# Changes to a minibinder against a UDP-glucose/GDP-mannose dehydrogenase domain

The target comes from an opisthokont protein containing a UDP-glucose/GDP-mannose dehydrogenase N-terminal domain. The site considered here comprises a largely hydrophobic strand and its neighboring strands, helices and loops.

Target sequence: MVTKICGIGAGYVGGSTLSVIAKYCPEIQVTIVDISQKLIDQWNSDVLPIYEPGLDEIVHKVRGKNLFFSTDVDNAIDQAEVIFISVDTPTKKYGMGQVSI

Starting minibinder, 85 residues: MTPEQMLRYARRRLARYEEDPDLYELRYRLEEIPGPSPGGPPGYRLTLTATPRDPAAPDRKPFTALIPFFGASEEEVLALLAAVR

Modelled complex:
């Protein structure tokens, strides 16, 4: 059973998709990492960097419990059993990635 | 973080498995997946798996990296992967 997932990239796809996984799988620790401290600070603030219906509620409910946003990229990758890499294309209209665990 | 940076981080994590091919089987697979829009262009998913050849080694857990690409052609995905090697 997978217990630790690291999402590389805190963009629209990574942030929204992995937050949903953290909500439905409380036994899985989900760490979303990015090199941009500004972006990670936004995910850890009261105003998220993106809008998605229901996302604010999800992040508030599980952030700090089994969902974490961090710039400690190498450590999170080293500890993870599964890495999800959210490669954002230049277009914001493709906000959803397919997640396979 | 750019797609190239993301792939370089994943590549470095996989490098430990490439250093000892007798301990791990490395598998790379690129699959076409449904795109985010009905009737729109497809996406692609790269799956990289390191599977221990001896599953009894307790510090040799399987490792998986999943990399979906949307809005890019197969050629663009392959070019990006070549750029990080």
């Amino acid at each position: 059973m997978v217990t630790k997932i690291c999402g590389i990239g805190a963009g629209y796809v990574g942030g929204s998709t992995l937050s949903v996984i953290a909500k439905y799988c409380p036994e899985i620790q989900v760490t979303i990492v990015d090199i941009s401290q500004k972006l990670i600070d936004q995910w850890n603030s009261d105003v998220l960097p993106i809008y998605e219906p229901g996302l604010d509620e999800i992040v508030h409910k599980v952030r700090g419990k089994n969902l974490f946003f961090s710039t400690d990229v190498d450590n999170a990758i080293d500890q993870a059993e599964v890495i999800f890499i959210s490669v954002d294309t230049p277009t914001k209209k493709y906000g959803m990635g397919q997640v396979s665990i | 973080m750019t797609p190239e940076q993301m792939l370089r981080y994943a590549r470095r994590r996989l490098a430990r498995y490439e250093e000892d091919p007798d301990l791990y089987e490395l598998r790379y697979r690129l699959e076409e997946i449904p795109g985010p829009s009905p009737g729109g262009p497809p996406g692609y998913r790269l799956t990289l798996t390191a599977t221990p050849r001896d599953p009894a080694a307790p510090d040799r857990k399987p490792f998986t990296a999943l990399i979906p690409f949307f809005g890019a052609s197969e050629e663009e995905v392959l070019a990006l992967l070549a750029a990080v090697r």

All structures and binding outcomes here are computed, not measured. Each variant is compared with the working design, the best so far. Initially this is the starting sequence, which has no reliably modelled placement on the target.

## Alanine 65 to glycine and isoleucine 67 to tryptophan

Changing alanine 65 to glycine and isoleucine 67 to tryptophan is disfavored by the calculation. Both lie in the binder's third strand. With placement uncertain before and after, contacts offer no explanation.

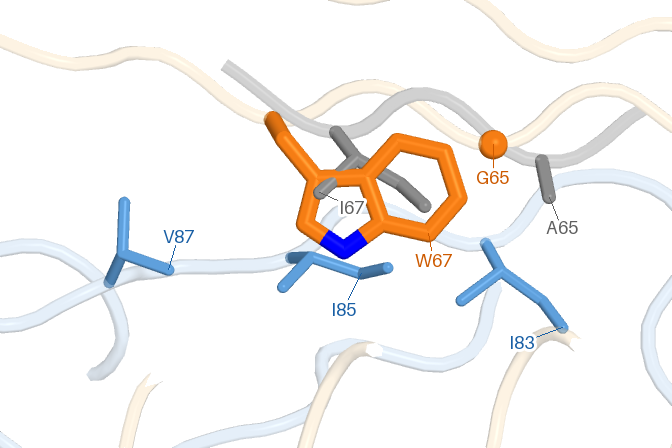
Ala65 to Gly and Ile67 to Trp with target Ile83, Ile85 and Val87; close-ups show old side chains gray, new ones orange and target residues blue. These views use one predicted model apiece and draw its polar contacts as dashes; some don't hold up in repeat predictions, and the text doesn't count them.

## Methionine 6 to glutamate

Changing methionine 6 to glutamate leaves computed binding about level. The binder's first helix gains a negative charge, but its placement stays unresolved, and Met6 is retained.

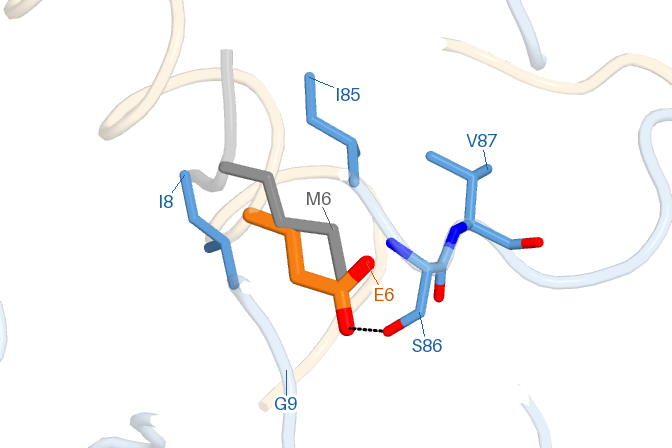
Met6 to Glu, with target Ile8, Gly9 and Ile85.

## Glutamine 5 to aspartate and arginine 12 to phenylalanine

Changing glutamine 5 to aspartate and arginine 12 to phenylalanine is predicted to diminish binding. Both make the first helix more negative, but neither can be tied to a dependable contact.

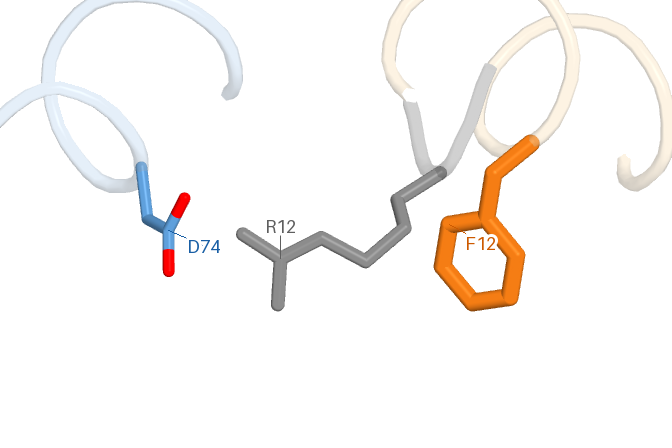
Arg12 to Phe, with target Asp74.

## Tyrosine 9 to arginine

With tyrosine 9 changed to arginine, computed binding goes down. A charge replaces an aromatic ring on the first helix. The binder still has no settled position, leaving the cause open.

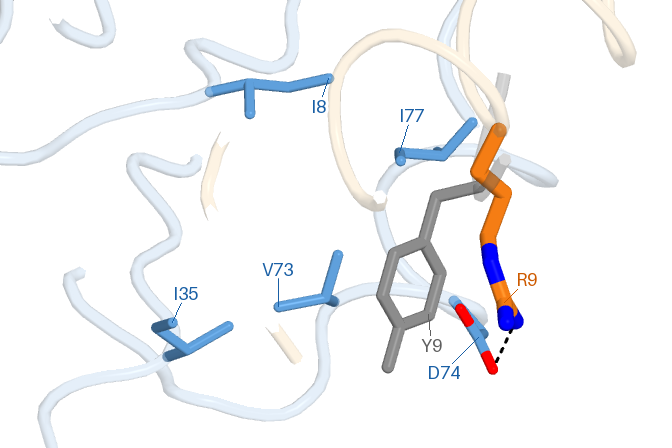
Tyr9 to Arg, with target Val73, Asp74 and Ile77.

## Alanine 72 to tyrosine

Changing alanine 72 to tyrosine is favored by the calculation. The binder now docks confidently, with this loop residue against target Val87 and Pro90. The ring plausibly covers nonpolar surface beyond a methyl group's reach. This variant becomes the working design.

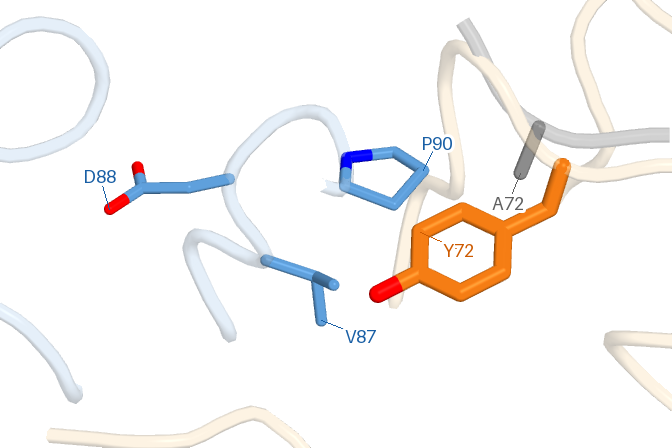
Ala72 to Tyr, with target Val87, Asp88 and Pro90.

## Methionine 1 to histidine and arginine 12 to glutamine

When methionine 1 becomes histidine and arginine 12 becomes glutamine, the modelled interface deteriorates sharply. In the working design, the terminal Met1 rests on target Ile8, Asp34 and Ile35, while Arg12 forms a salt bridge with target Asp74. The variant has no reliable placement. Losing the flexible hydrophobic chain, the charge or both could be responsible.

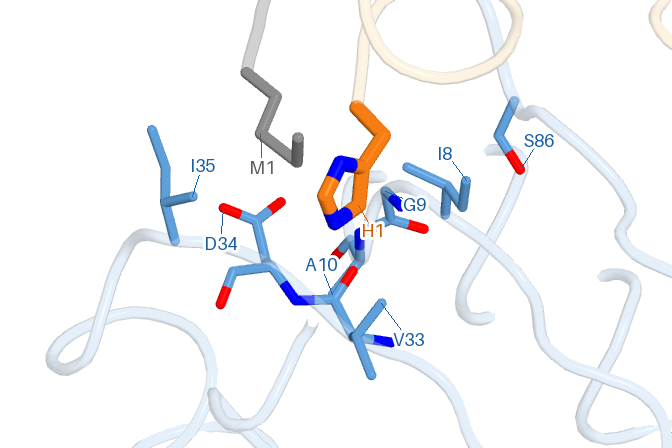
Met1 to His, laid onto the earlier design's pose, with target Ile8, Asp34 and Ile35.

## Arginine 13 to methionine

Changing arginine 13 to methionine is expected to reduce affinity. From the first helix, arginine lies against target Ile77 and hydrogen-bonds to its backbone. Methionine's side chain cannot donate that bond, which may be why the docking becomes uncertain.

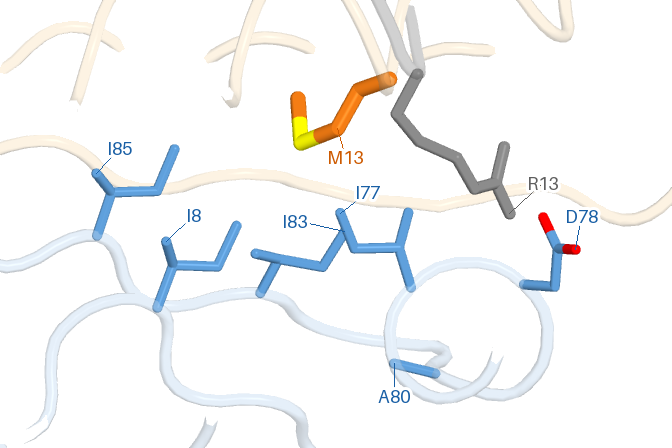
Arg13 to Met, with target Ile77, Asp78 and Ala80.

## Leucine 7 to methionine

Changing leucine 7 to methionine lowers computed binding. Confident placement is lost, although this first-helix leucine has no consistent target contact. Any effect may be indirect, through the binder's own packing.

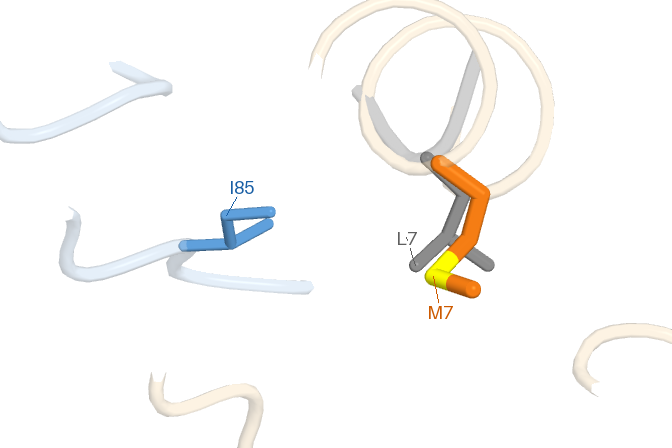
Leu7 to Met, with target Ile85.

## Isoleucine 67 to valine and phenylalanine 70 to tyrosine

Changing isoleucine 67 to valine and phenylalanine 70 to tyrosine is predicted to boost binding. In the third strand, the smaller Val67 keeps the contact with target Ile85. Phe70 grazes target Asp88, Thr89 and Pro90, whereas Tyr70 grazes Val87 and Pro90. Binder Met6 loses contact with target Val87. These shifts do not explain the gain or assign it to either change. Both carry forward.

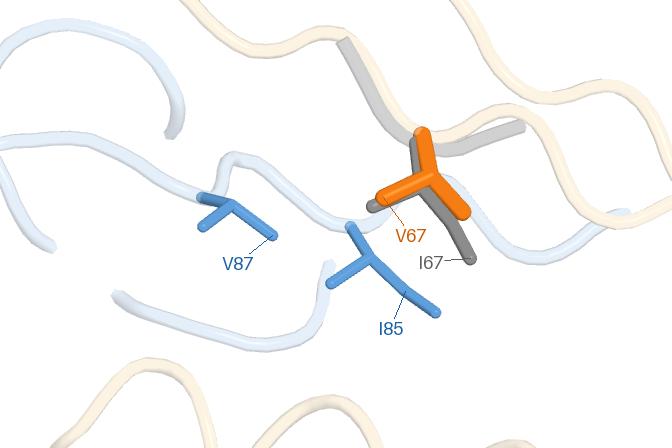
Ile67 to Val, with target Ile85 and Val87.

## Proline 68 to asparagine

With proline 68 changed to asparagine, the modelled interface improves greatly. Proline, in the third strand, contacts target Phe84 and makes a backbone hydrogen bond with Val87. Asparagine gives up the Phe84 contact but bonds to the backbones of both Ile85 and Val87, and binder Phe63 gains contact with target Glu81.

Proline lacks a backbone NH, so the gain probably comes from completing the pairing between binder and target strands, more than from asparagine's side chain. Asn68 joins the working design.

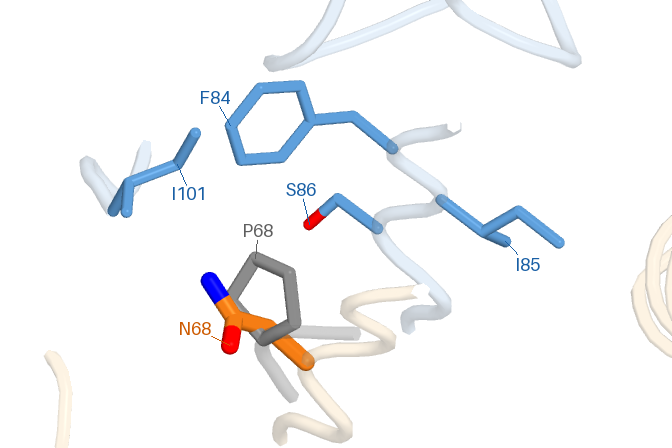
Pro68 to Asn, with target Phe84, Ile85 and Ser86.

## Leucine 66 to isoleucine

Changing leucine 66 to isoleucine makes little predicted difference. Both isomers pack against target Phe84 and make backbone hydrogen bonds with Ile83 and Ile85, so either appears to suit this strand position. The working design keeps leucine.

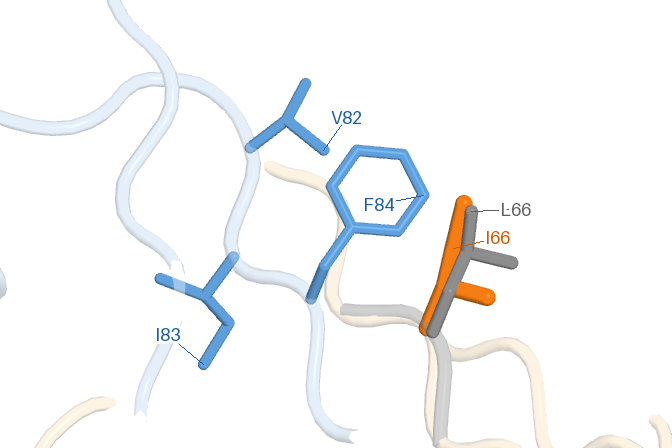
Leu66 to Ile, with target Val82, Ile83 and Phe84.

## Valine 67 to tryptophan

Changing valine 67 to tryptophan is strongly disfavored by the calculation. Tryptophan still touches target Ile85, and binder Tyr9 gains contact with target Asp74, so lost contacts are not the explanation. The indole may be too bulky here, consistent with the earlier Trp67 variant.

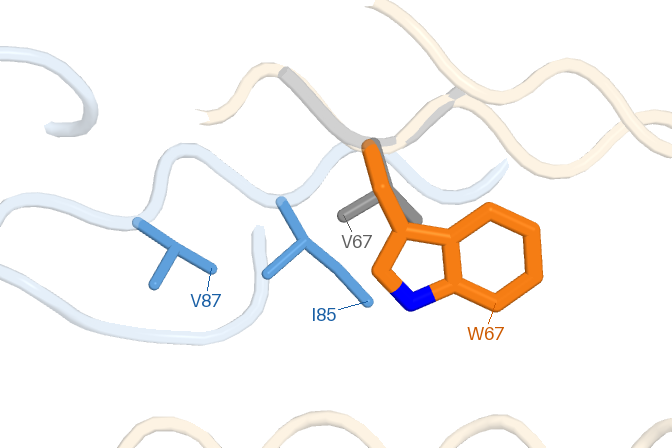
Val67 to Trp, with target Ile85 and Val87.

## Glycine 40 to glutamate, alanine 65 to valine, leucine 66 to isoleucine and valine 77 to alanine

Together, glycine 40 to glutamate, alanine 65 to valine, leucine 66 to isoleucine and valine 77 to alanine are expected to enhance affinity. Binder positions 40, in a loop, and 77, in the second helix, have no persistent target contact before or after. Position 65 stays against target Ile83, position 66 keeps its contacts, and binder Tyr70 now packs against target Asp88.

Valine and isoleucine suit strands and may steady the pairing, but Ile66 alone was neutral and no single change can be credited. All four carry forward.

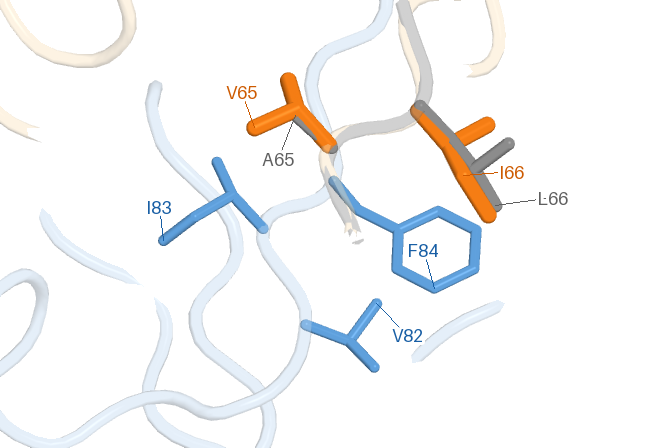
Ala65 to Val and Leu66 to Ile, with target Val82, Ile83 and Phe84.

## Phenylalanine 63 to leucine

Computed binding holds about steady when phenylalanine 63 becomes leucine. Both contact target Glu81 and Ile83, suggesting that this strand position needs no ring. Binder Arg13 gains contact with target Ile83 but loses a hydrogen bond to the Ala80 backbone, and binder Lys61 loses its salt bridge with Glu81. Phe63 is retained.

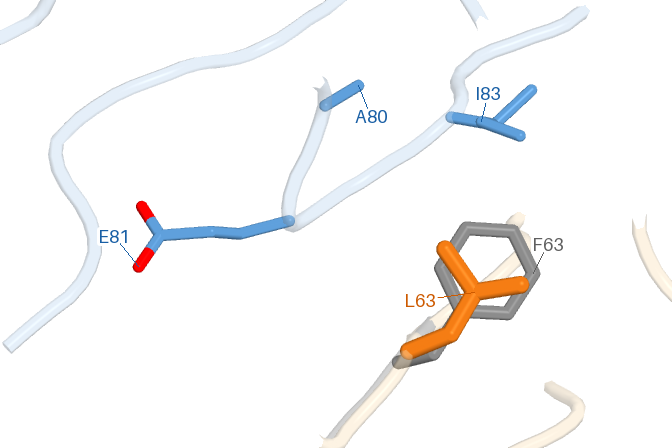
Phe63 to Leu, with target Ala80, Glu81 and Ile83.

## Methionine 1 to isoleucine, glutamine 5 to isoleucine, phenylalanine 63 to arginine and glycine 71 to tryptophan

Changing methionine 1 and glutamine 5 to isoleucine, phenylalanine 63 to arginine and glycine 71 to tryptophan is predicted to diminish binding severely. Ile1 keeps target Asp34 and Ile35 but loses Ile8, while position 5 still only brushes Ile35. Arg63 keeps target Glu81 but loses Ile83. In the loop, Gly71 skims target Asp88, Thr89 and Lys92, whereas Trp71 presses on Asp88, Lys92, Lys93 and Met96.

Binder Lys61 and Ile66 gain packing against target Glu81 and Val82, respectively. However, binder Met6 loses target Gly9, Arg13 loses its packing on Asp78, and Tyr70 loses a backbone hydrogen bond with Thr89. Lost hydrophobic contacts and shorter strand pairing may outweigh the additions, though no one change can be blamed.

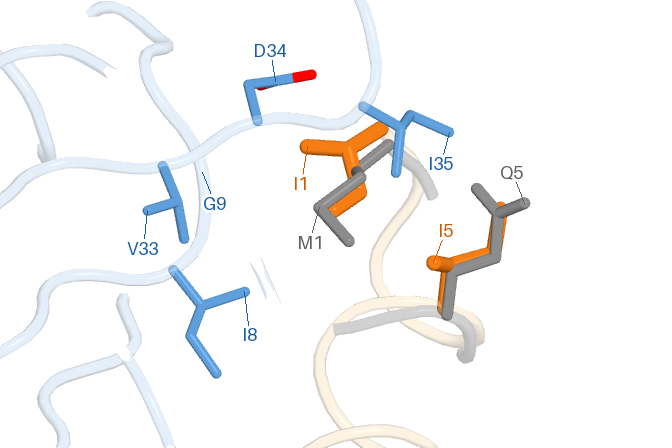
Met1 and Gln5 to Ile, with target Ile8, Asp34 and Ile35.

## Serine 37 to histidine

Changing serine 37 to histidine leaves predicted affinity essentially unchanged. Neither residue engages the target consistently from this binder loop, and serine stays.

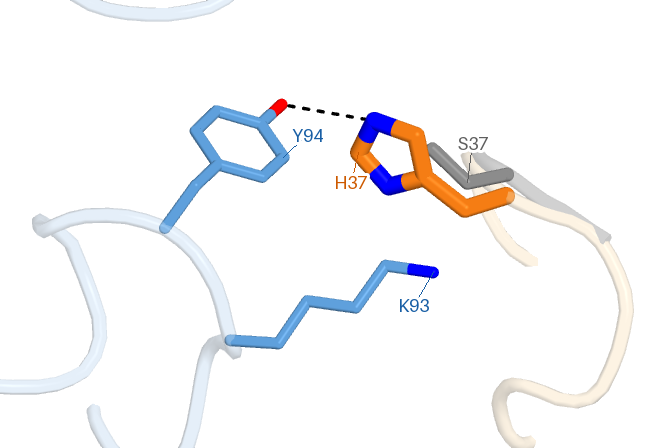
Ser37 to His, with target Lys93 and Tyr94.

## The resulting design

The best design overall carries Glu40, Val65, Ile66, Val67, Asn68, Tyr70, Tyr72 and Ala77. Its interface is confidently modelled, and its predicted binding far exceeds that of the start.

Final sequence: MTPEQMLRYARRRLARYEEDPDLYELRYRLEEIPGPSPGEPPGYRLTLTATPRDPAAPDRKPFTVIVNFYGYSEEEALALLAAVR

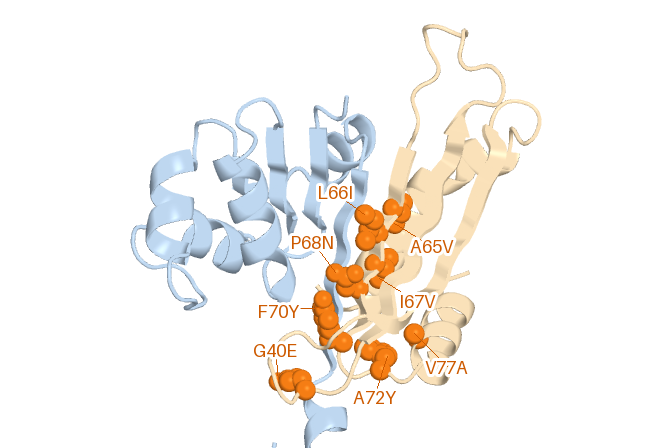
The final complex, with the target pale blue, the binder pale orange and side chains that differ from the start as orange spheres.

## What the target wants from a binder

The predictions favor an unbroken strand, with binder positions 64, 66, 68 and 70 hydrogen-bonding to the target backbone at Glu81, Ile83, Ile85, Val87 and Thr89. Position 68 appears to need a backbone NH. Hydrophobic side chains line this pairing: phenylalanine or leucine at 63 and valine at 65 against target Ile83, leucine or isoleucine at 66 against Phe84, a compact residue at 67 against Ile85, and Phe69 against Val87. Just beyond the strand, tyrosine is favored at 72, covering target Val87 to Thr89.

In the model, binder Met1 and Met6 cover target Ile8, and Tyr9 meets Val73 and Ile77. Binder Arg13 donates hydrogen bonds to the backbones of target Ile77, Asp78 and Ala80, while Lys61 pairs with Glu81.

The calculations argue against proline at 68, tryptophan at 67, arginine at 9, and methionine at 7 or 13. Replacing Met1 or Arg12 also looks risky, although that evidence comes only from combined changes.